The target was an HPr domain-containing protein from Aeribacillus, and the binder was a 66-residue minibinder with two helices.

Target sequence: MKKHEISVYLTKEMEPEYVISLVHEAIKFNSYILFQTKKLQLNAKSVLSMLGFSAFLEGHVVISAEGEDSLEAVKNLQDFLSPKCSKATSLA

Starting binder: MSKESFKEILEIYKKHEDPFKEIKEFAEKIEDDDEESMEELQKFADKLDKKYEDEDKYLLNLLMNS

Folding the sequences together gives this model.
């Protein structure tokens, strides 16, 4: 079974609609996907858990995926989250 | 994804948010080195996820069809 992990550093707050869209991205993949935060692990395909615990989606978060499409899953989710990982967008 | 789908998902979440809020408040009080409490936190979160599995399936269906 393929397993991939990737770290993201979330520096921006996610509104509920963004969290729902994140789950929508995750369900495109067959892999079992976890968001590993400092407090708990969240099932990326659980809408209620991702919304209920979205406050913990901050700082260092490890995205783990296990399945045949695990590499594609972590890369896609990292890319989806990149607007929330920016240390600074161009300061003007 | 449609505005109606987001609204319905948030309405269903609000009906189920109280148990998640309680666990979140417990989690915020756990110190970084209290591994036993973090294990208990994970157990409660897992139980909640399983308890609302049917509601979550409905919500996932809304997402897949949007």
């Amino acid at each position: 079974m393929k397993k991939h992990e990737i770290s993201v550093y979330l520096t921006k707050e996610m509104e509920p609609e963004y969290v729902i869209s994140l789950v929508h991205e995750a369900i495109k993949f067959n892999s079992y996907i976890l968001f590993q935060t400092k407090k708990l692990q969240l099932n990326a395909k659980s809408v209620l858990s991702m919304l209920g615990f979205s406050a913990f989606l901050e700082g260092h978060v490890v995205i783990s995926a296990e399945g045949e499409d695990s590499l594609e899953a972590v890369k896609n989710l990292q890319d989806f989250l990149s607007p929330k990982c920016s240390k600074a967008t161009s300061l003007a | 994804m449609s505005k109606e789908s987001f609204k319905e998902i948030l309405e269903i979440y609000k009906k189920h948010e109280d148990p998640f809020k309680e666990i979140k408040e417990f989690a915020e009080k756990i110190e970084d080195d209290d591994e036993e409490s973090m294990e208990e936190l994970q157990k409660f979160a897992d139980k909640l996820d399983k308890k609302y599995e049917d509601e979550d399936k409905y919500l996932l269906n809304l997402l897949m069809n949007s």

The site centred on a largely hydrophobic helical surface of the target, formed by V47, L48, L51, G52, F53 and F56. It was bordered by helical residues E17, I20, H24 and I27 and loop residues K38, K39 and S46. All structures and binding outcomes described here were computed, not measured.

Each step mutated the template, meaning the best binder up to that point. Step 1 introduced L41M/D56E/L60I. Binder L41 had rested on target K39, D56 had hydrogen-bonded to target S46 and the V47 and L48 backbone, and L60 had grazed target V23, I27, K45 and V47. Relative to the template, predicted binding deteriorated. M41 moved to target L40, F53 and F56, and I60 met I27, while E56 kept the backbone bonds but lost the one to S46. That loss may have contributed, although no mutation was tested alone.

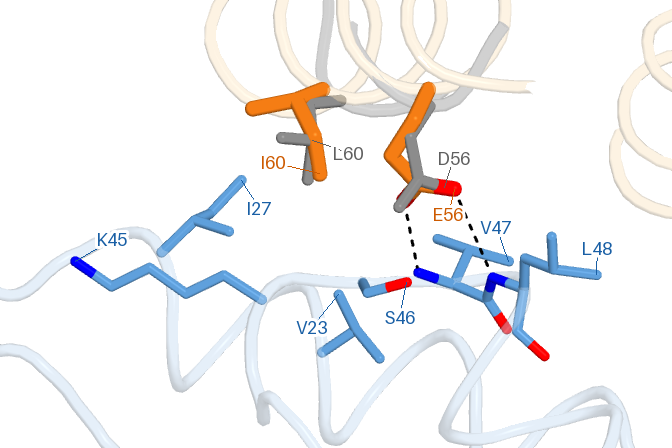
Binder D56E and L60I near target I27, S46, V47 and L48, with old side chains in gray, new ones in orange and target residues in blue. Dashes in these pictures mark polar contacts in a single prediction; the discussion ignores those that don't recur across predictions.

Step 2, F20M, replaced a ring that spanned target L48, S49, G52 and F53. The mutation weakened the modelled interaction. Methionine reached only G52 and F53, suggesting that a broad ring covered this patch better than a flexible chain.

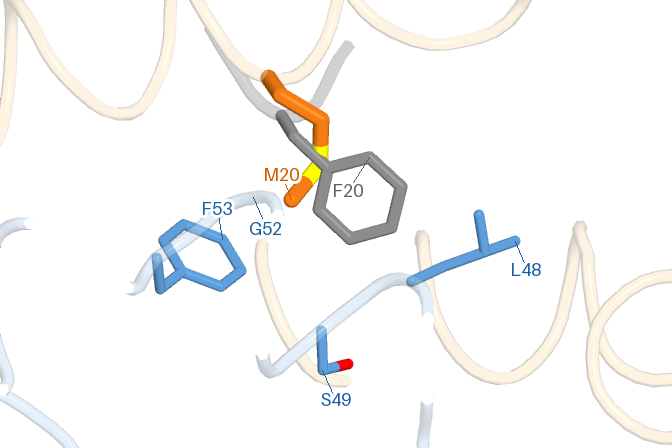
Binder F20M with target L48, S49, G52 and F53.

Step 3, Y13M, changed a tyrosine lying against target L48, L51 and G52. Per the model, it probably impaired recognition severely. The binder could not be placed reliably, so no new contacts were available to explain the result.

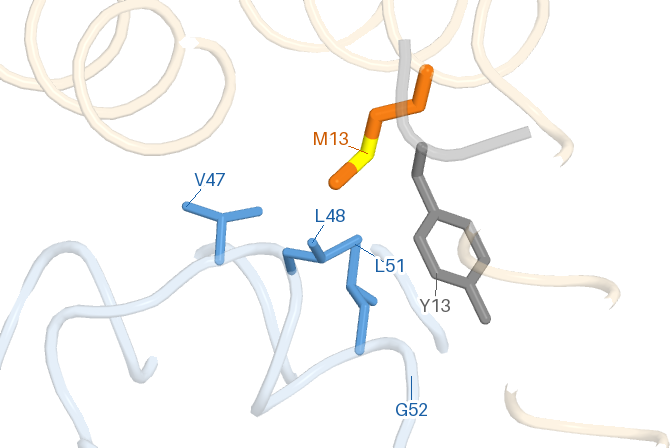
Binder Y13M with target V47, L48, L51 and G52.

Step 4, Y13F, removed only the hydroxyl from that tyrosine on target L48, L51 and G52. It produced tighter predicted binding and became the template. Phenylalanine kept the same neighbours, and this nonpolar patch plausibly preferred a ring with no polar group to bury.

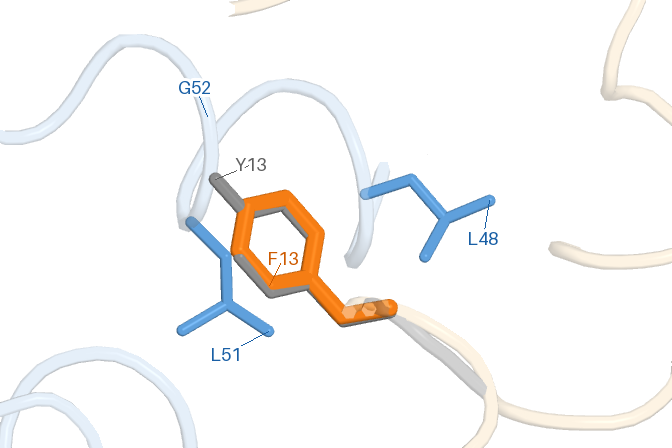
Binder Y13F with target L48, L51 and G52.

Step 5 combined M1L/D32E/L60V. Binder M1 had touched target I20, D32 had formed salt bridges with target K38 and K39, and L60 had leaned on target V47. Computed binding improved, and all three mutations were carried forward. L1 now met target H24 and V60 met I27, while E32 stayed against both lysines without the salt bridges. Better packing along the target's H24 and I27 was one possible cause, but no single mutation could be credited.

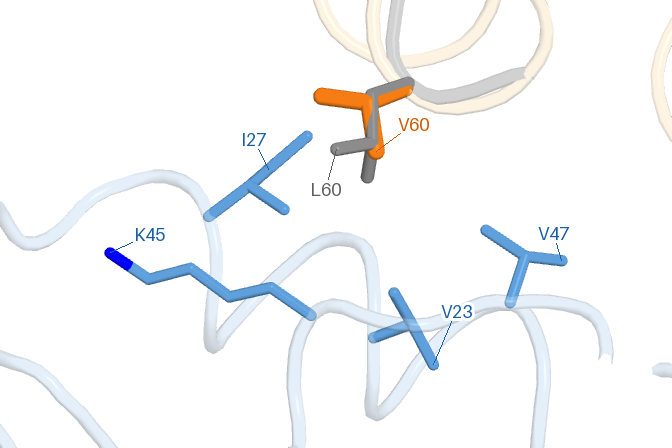
Binder L60V with target V23, I27, K45 and V47.

Step 6 made E32V/L59F/S66T. Binder E32 had contacted target K38 and K39, L59 had covered target V47 and L48, and S66 had skimmed target H24. The set greatly weakened the predicted interaction. V32 made a backbone hydrogen bond to target K39, F59 retained only V47, and T66 remained marginal. Binder F13 and F20 also exchanged some partners, so the combination may have shifted the central packing.

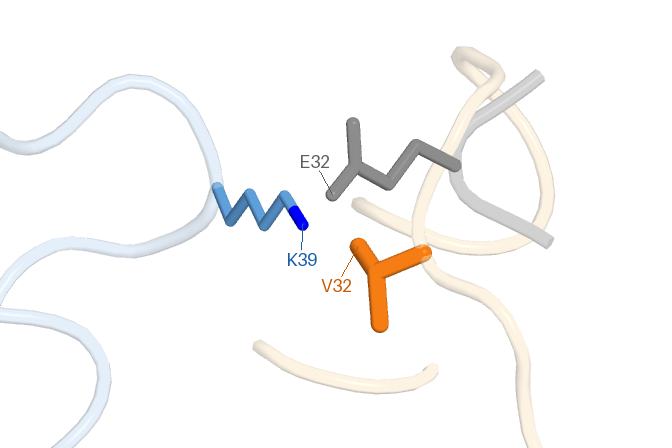
Binder E32V beside target K39, with the old binder laid onto the new pose.

Step 7 introduced F6Y/F13V/L48K. Binder F6 had lain on target E17 and I20, and F13 on target L48, L51 and G52, while the binder's own L48 had scarcely reached target F53. According to the model, recognition was probably much impaired. No dependable bound arrangement emerged. Loss of the ring at position 13 was a likely contributor given step 3, though it was not isolated here.

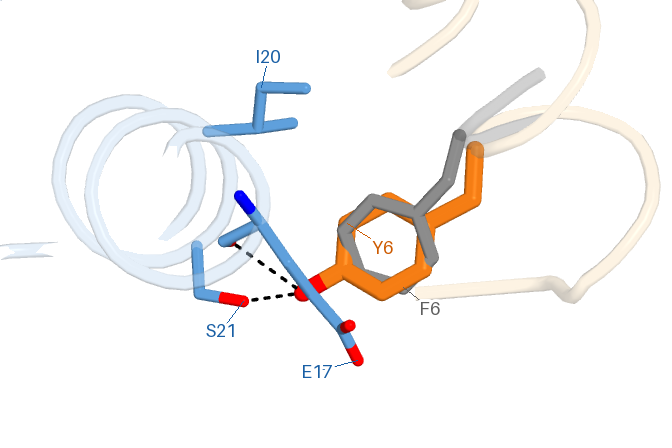
Binder F6Y with target E17, I20 and S21.

Step 8, F6I, exchanged the ring on target E17 and I20 for a branched aliphatic chain. Predicted binding was about equivalent, and the template was retained. Isoleucine kept both contacts, implying that this position did not need an aromatic residue.

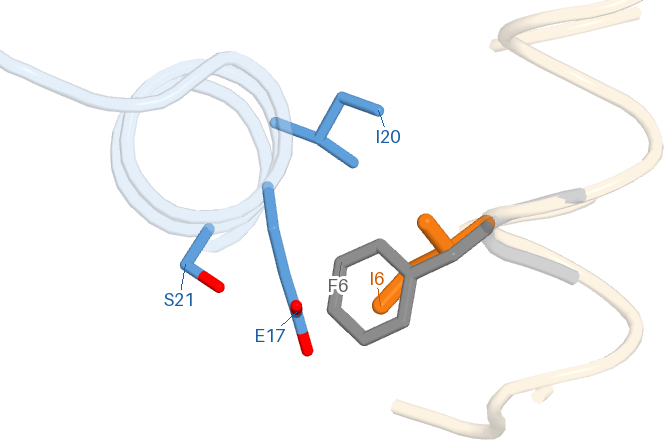
Binder F6I with target E17, I20 and S21.

Step 9, F13E, put an acid in place of the ring on target L48, L51 and G52. Modelled binding deteriorated sharply. Glutamate only brushed L51, and binder F20 lost target S49 and F53. A carboxylate probably could not repay the cost of shedding water on so nonpolar a surface.

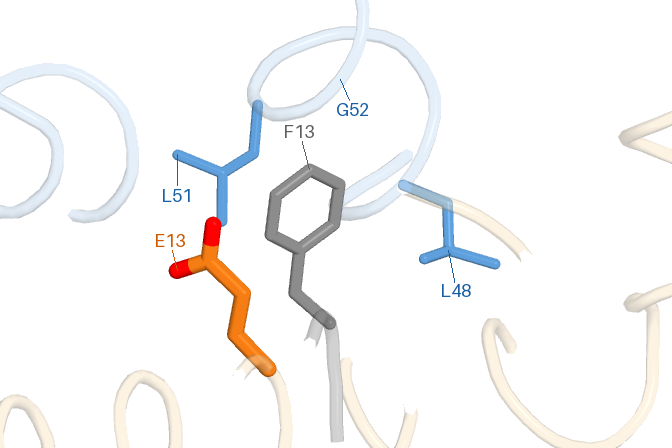
Binder F13E with target L48, L51 and G52.

Step 10, D56N, neutralised the aspartate bonded to target S46 and the V47 and L48 backbone. It strengthened the predicted interaction and joined the template. Asparagine still lay against target S46 but hydrogen-bonded to the backbone of K45 and V47. An amide can donate as well as accept hydrogen bonds, which may have suited this stretch of main chain.

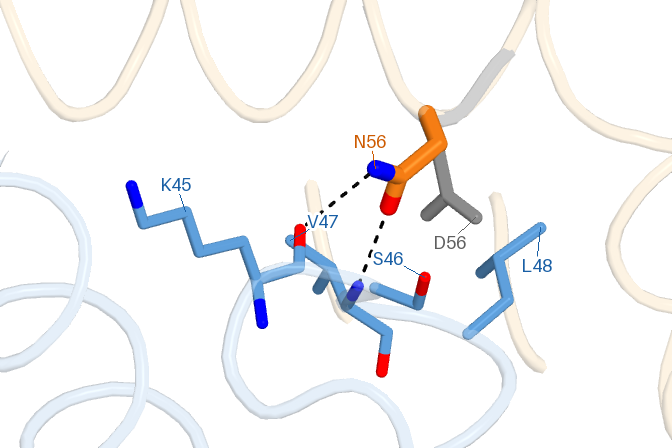
Binder D56N with target K45, S46, V47 and L48.

Step 11, E55R, reversed the charge of a residue in faint contact with target L48. The model indicated that recognition probably suffered heavily. Arginine found no lasting partner, and binder L10 and F13 both lost target L51. The local contacts did not explain so large an effect.

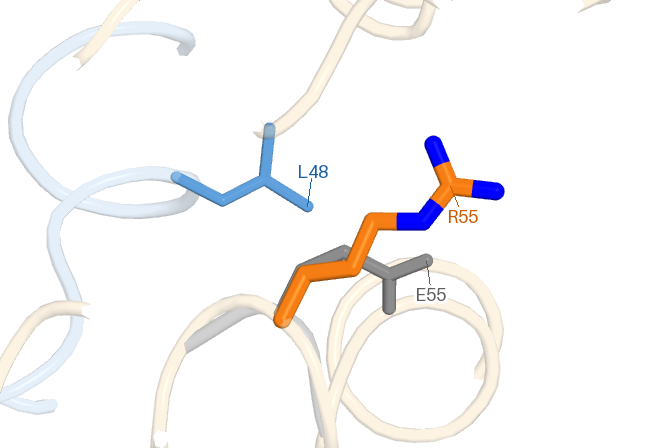
Binder E55R with target L48.

Step 12, F13L, substituted an aliphatic chain for the ring on target L48, L51 and G52. It produced far looser computed binding than the template. Leucine held only L48, and binder F20 again lost target S49 and F53. Hydrophobicity alone thus seemed insufficient, perhaps because a flat ring best fitted the space beside the target's glycine.

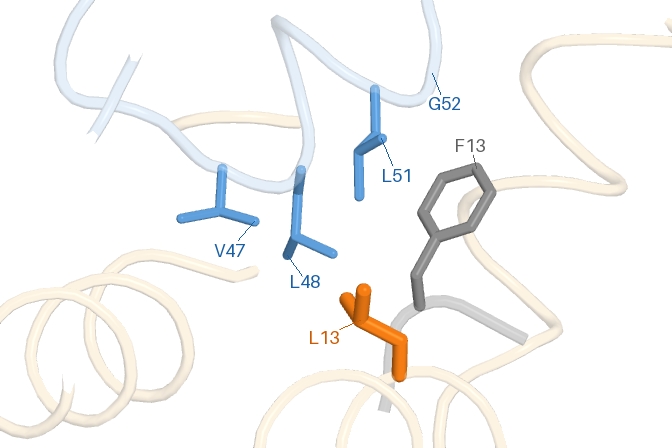
Binder F13L with target V47, L48, L51 and G52.

Step 13, A45P, altered an alanine in the second helix that faced target F53. Predicted binding deteriorated markedly. Proline kept F53 and added target L42, but binder L10, F13 and F20 each lost a partner. Lacking a backbone NH, proline probably distorted the helix and displaced the interface.

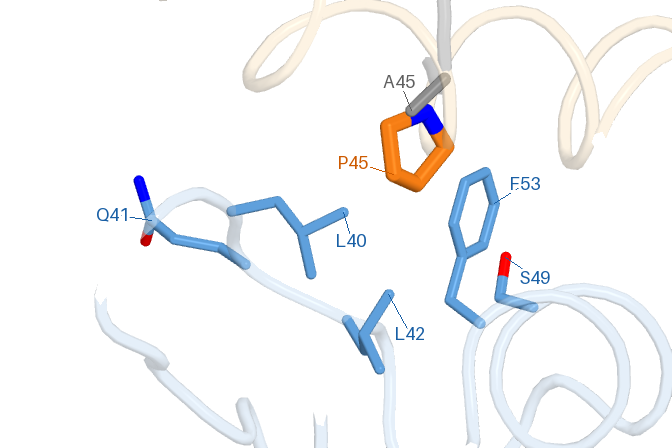
Binder A45P with target L40, Q41, L42, S49 and F53.

Step 14 combined L10K/F20Y/E28T. Binder L10 had touched target I20 and L51, F20 had spanned target L48, S49, G52 and F53, and E28 had rested on target F56. Together they left the modelled interaction essentially unchanged and were not adopted. K10 formed a salt bridge with target E17, Y20 preserved the ring's contacts, and T28 had no stable partner. Gains and losses may have cancelled.

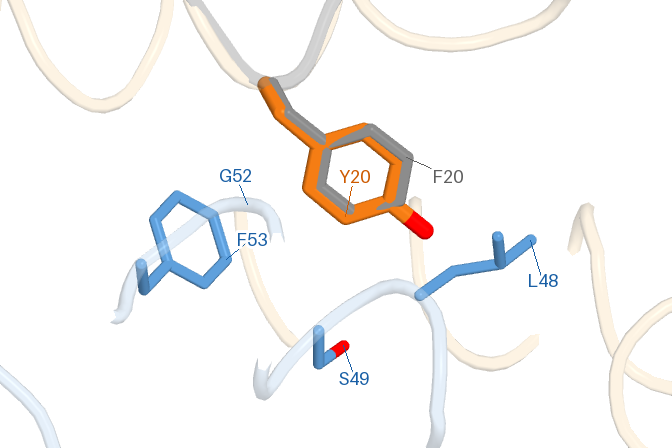
Binder F20Y with target L48, S49, G52 and F53.

Step 15, E32K, reversed a loop charge that had paired with target K39. Per the model, recognition probably stayed intact, and the template was kept. Lysine made no persistent contact, suggesting that the salt bridge had contributed little, as is common for ion pairs exposed to water.

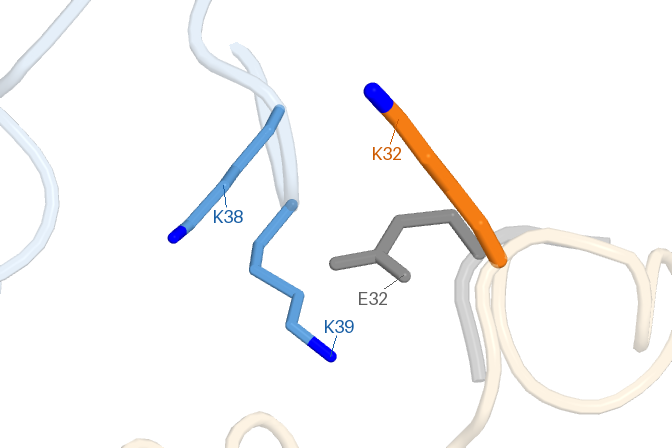
Binder E32K with target K38 and K39.

Step 16 made F6Y alone, adding a hydroxyl to the ring on target E17 and I20. Predicted binding was comparable to that of the template, which remained in place. Tyrosine kept both contacts and hydrogen-bonded to target S21, perhaps merely replacing a bond to water. This made F6Y an unlikely sole cause of the outcome in step 7.

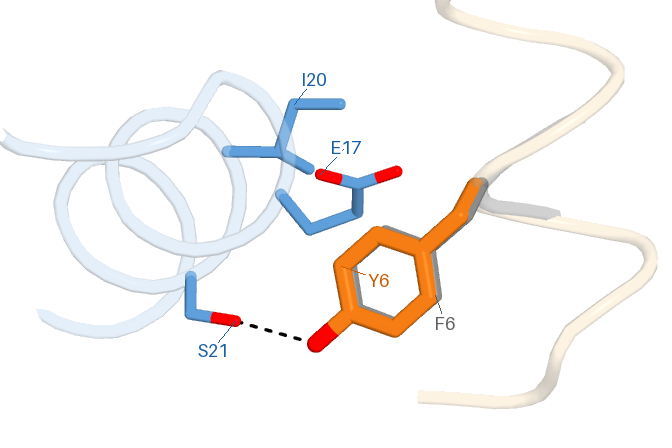
Binder F6Y with target E17, I20 and S21.

Step 17 introduced L1I/F20L/L41M. Binder L1 had met target H24, F20 had covered target L48, S49, G52 and F53, and L41 had touched target K39. Computed binding deteriorated greatly. I1 added target S21, L20 reached only L51, and M41 moved to L40 and F56. Loss of the ring was a plausible cause, consistent with step 2, but L41M had also featured in the unfavourable step 1.

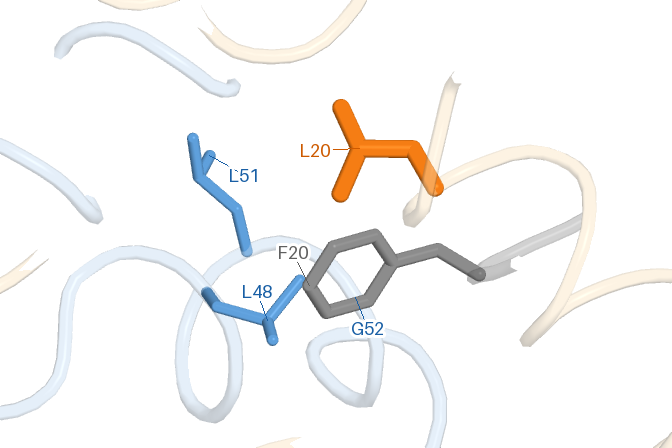
Binder F20L with target L48, L51 and G52, with the old binder laid onto the new pose.

The best design was the template from step 10, which carried M1L/Y13F/D32E/D56N/L60V. Its interface was modelled with confidence, and it was predicted to bind far better than the starting binder.

Final binder: LSKESFKEILEIFKKHEDPFKEIKEFAEKIEEDDEESMEELQKFADKLDKKYEDENKYLVNLLMNS

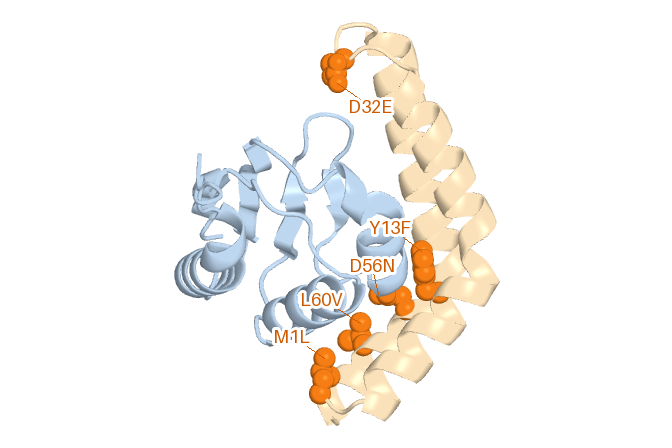
The final complex, with the target in pale blue, the binder in pale orange and side chains that differ from the start as orange spheres.

Overall, the predictions favoured aromatic rings at binder positions 13 and 20, laid over the target surface from L48 to F53. Phenylalanine was the best residue tried at 13, while tyrosine appeared acceptable at 20 within a combined change. At position 56 they favoured asparagine, bonded to the target backbone around S46. Binder L1, E32 and V60 were favoured only as a group. The margins were more permissive, as position 6 accepted phenylalanine, tyrosine or isoleucine and position 32 accepted either charge. The predictions argued against aliphatic or acidic residues at 13, loss of the ring at 20, proline at 45 and arginine at 55.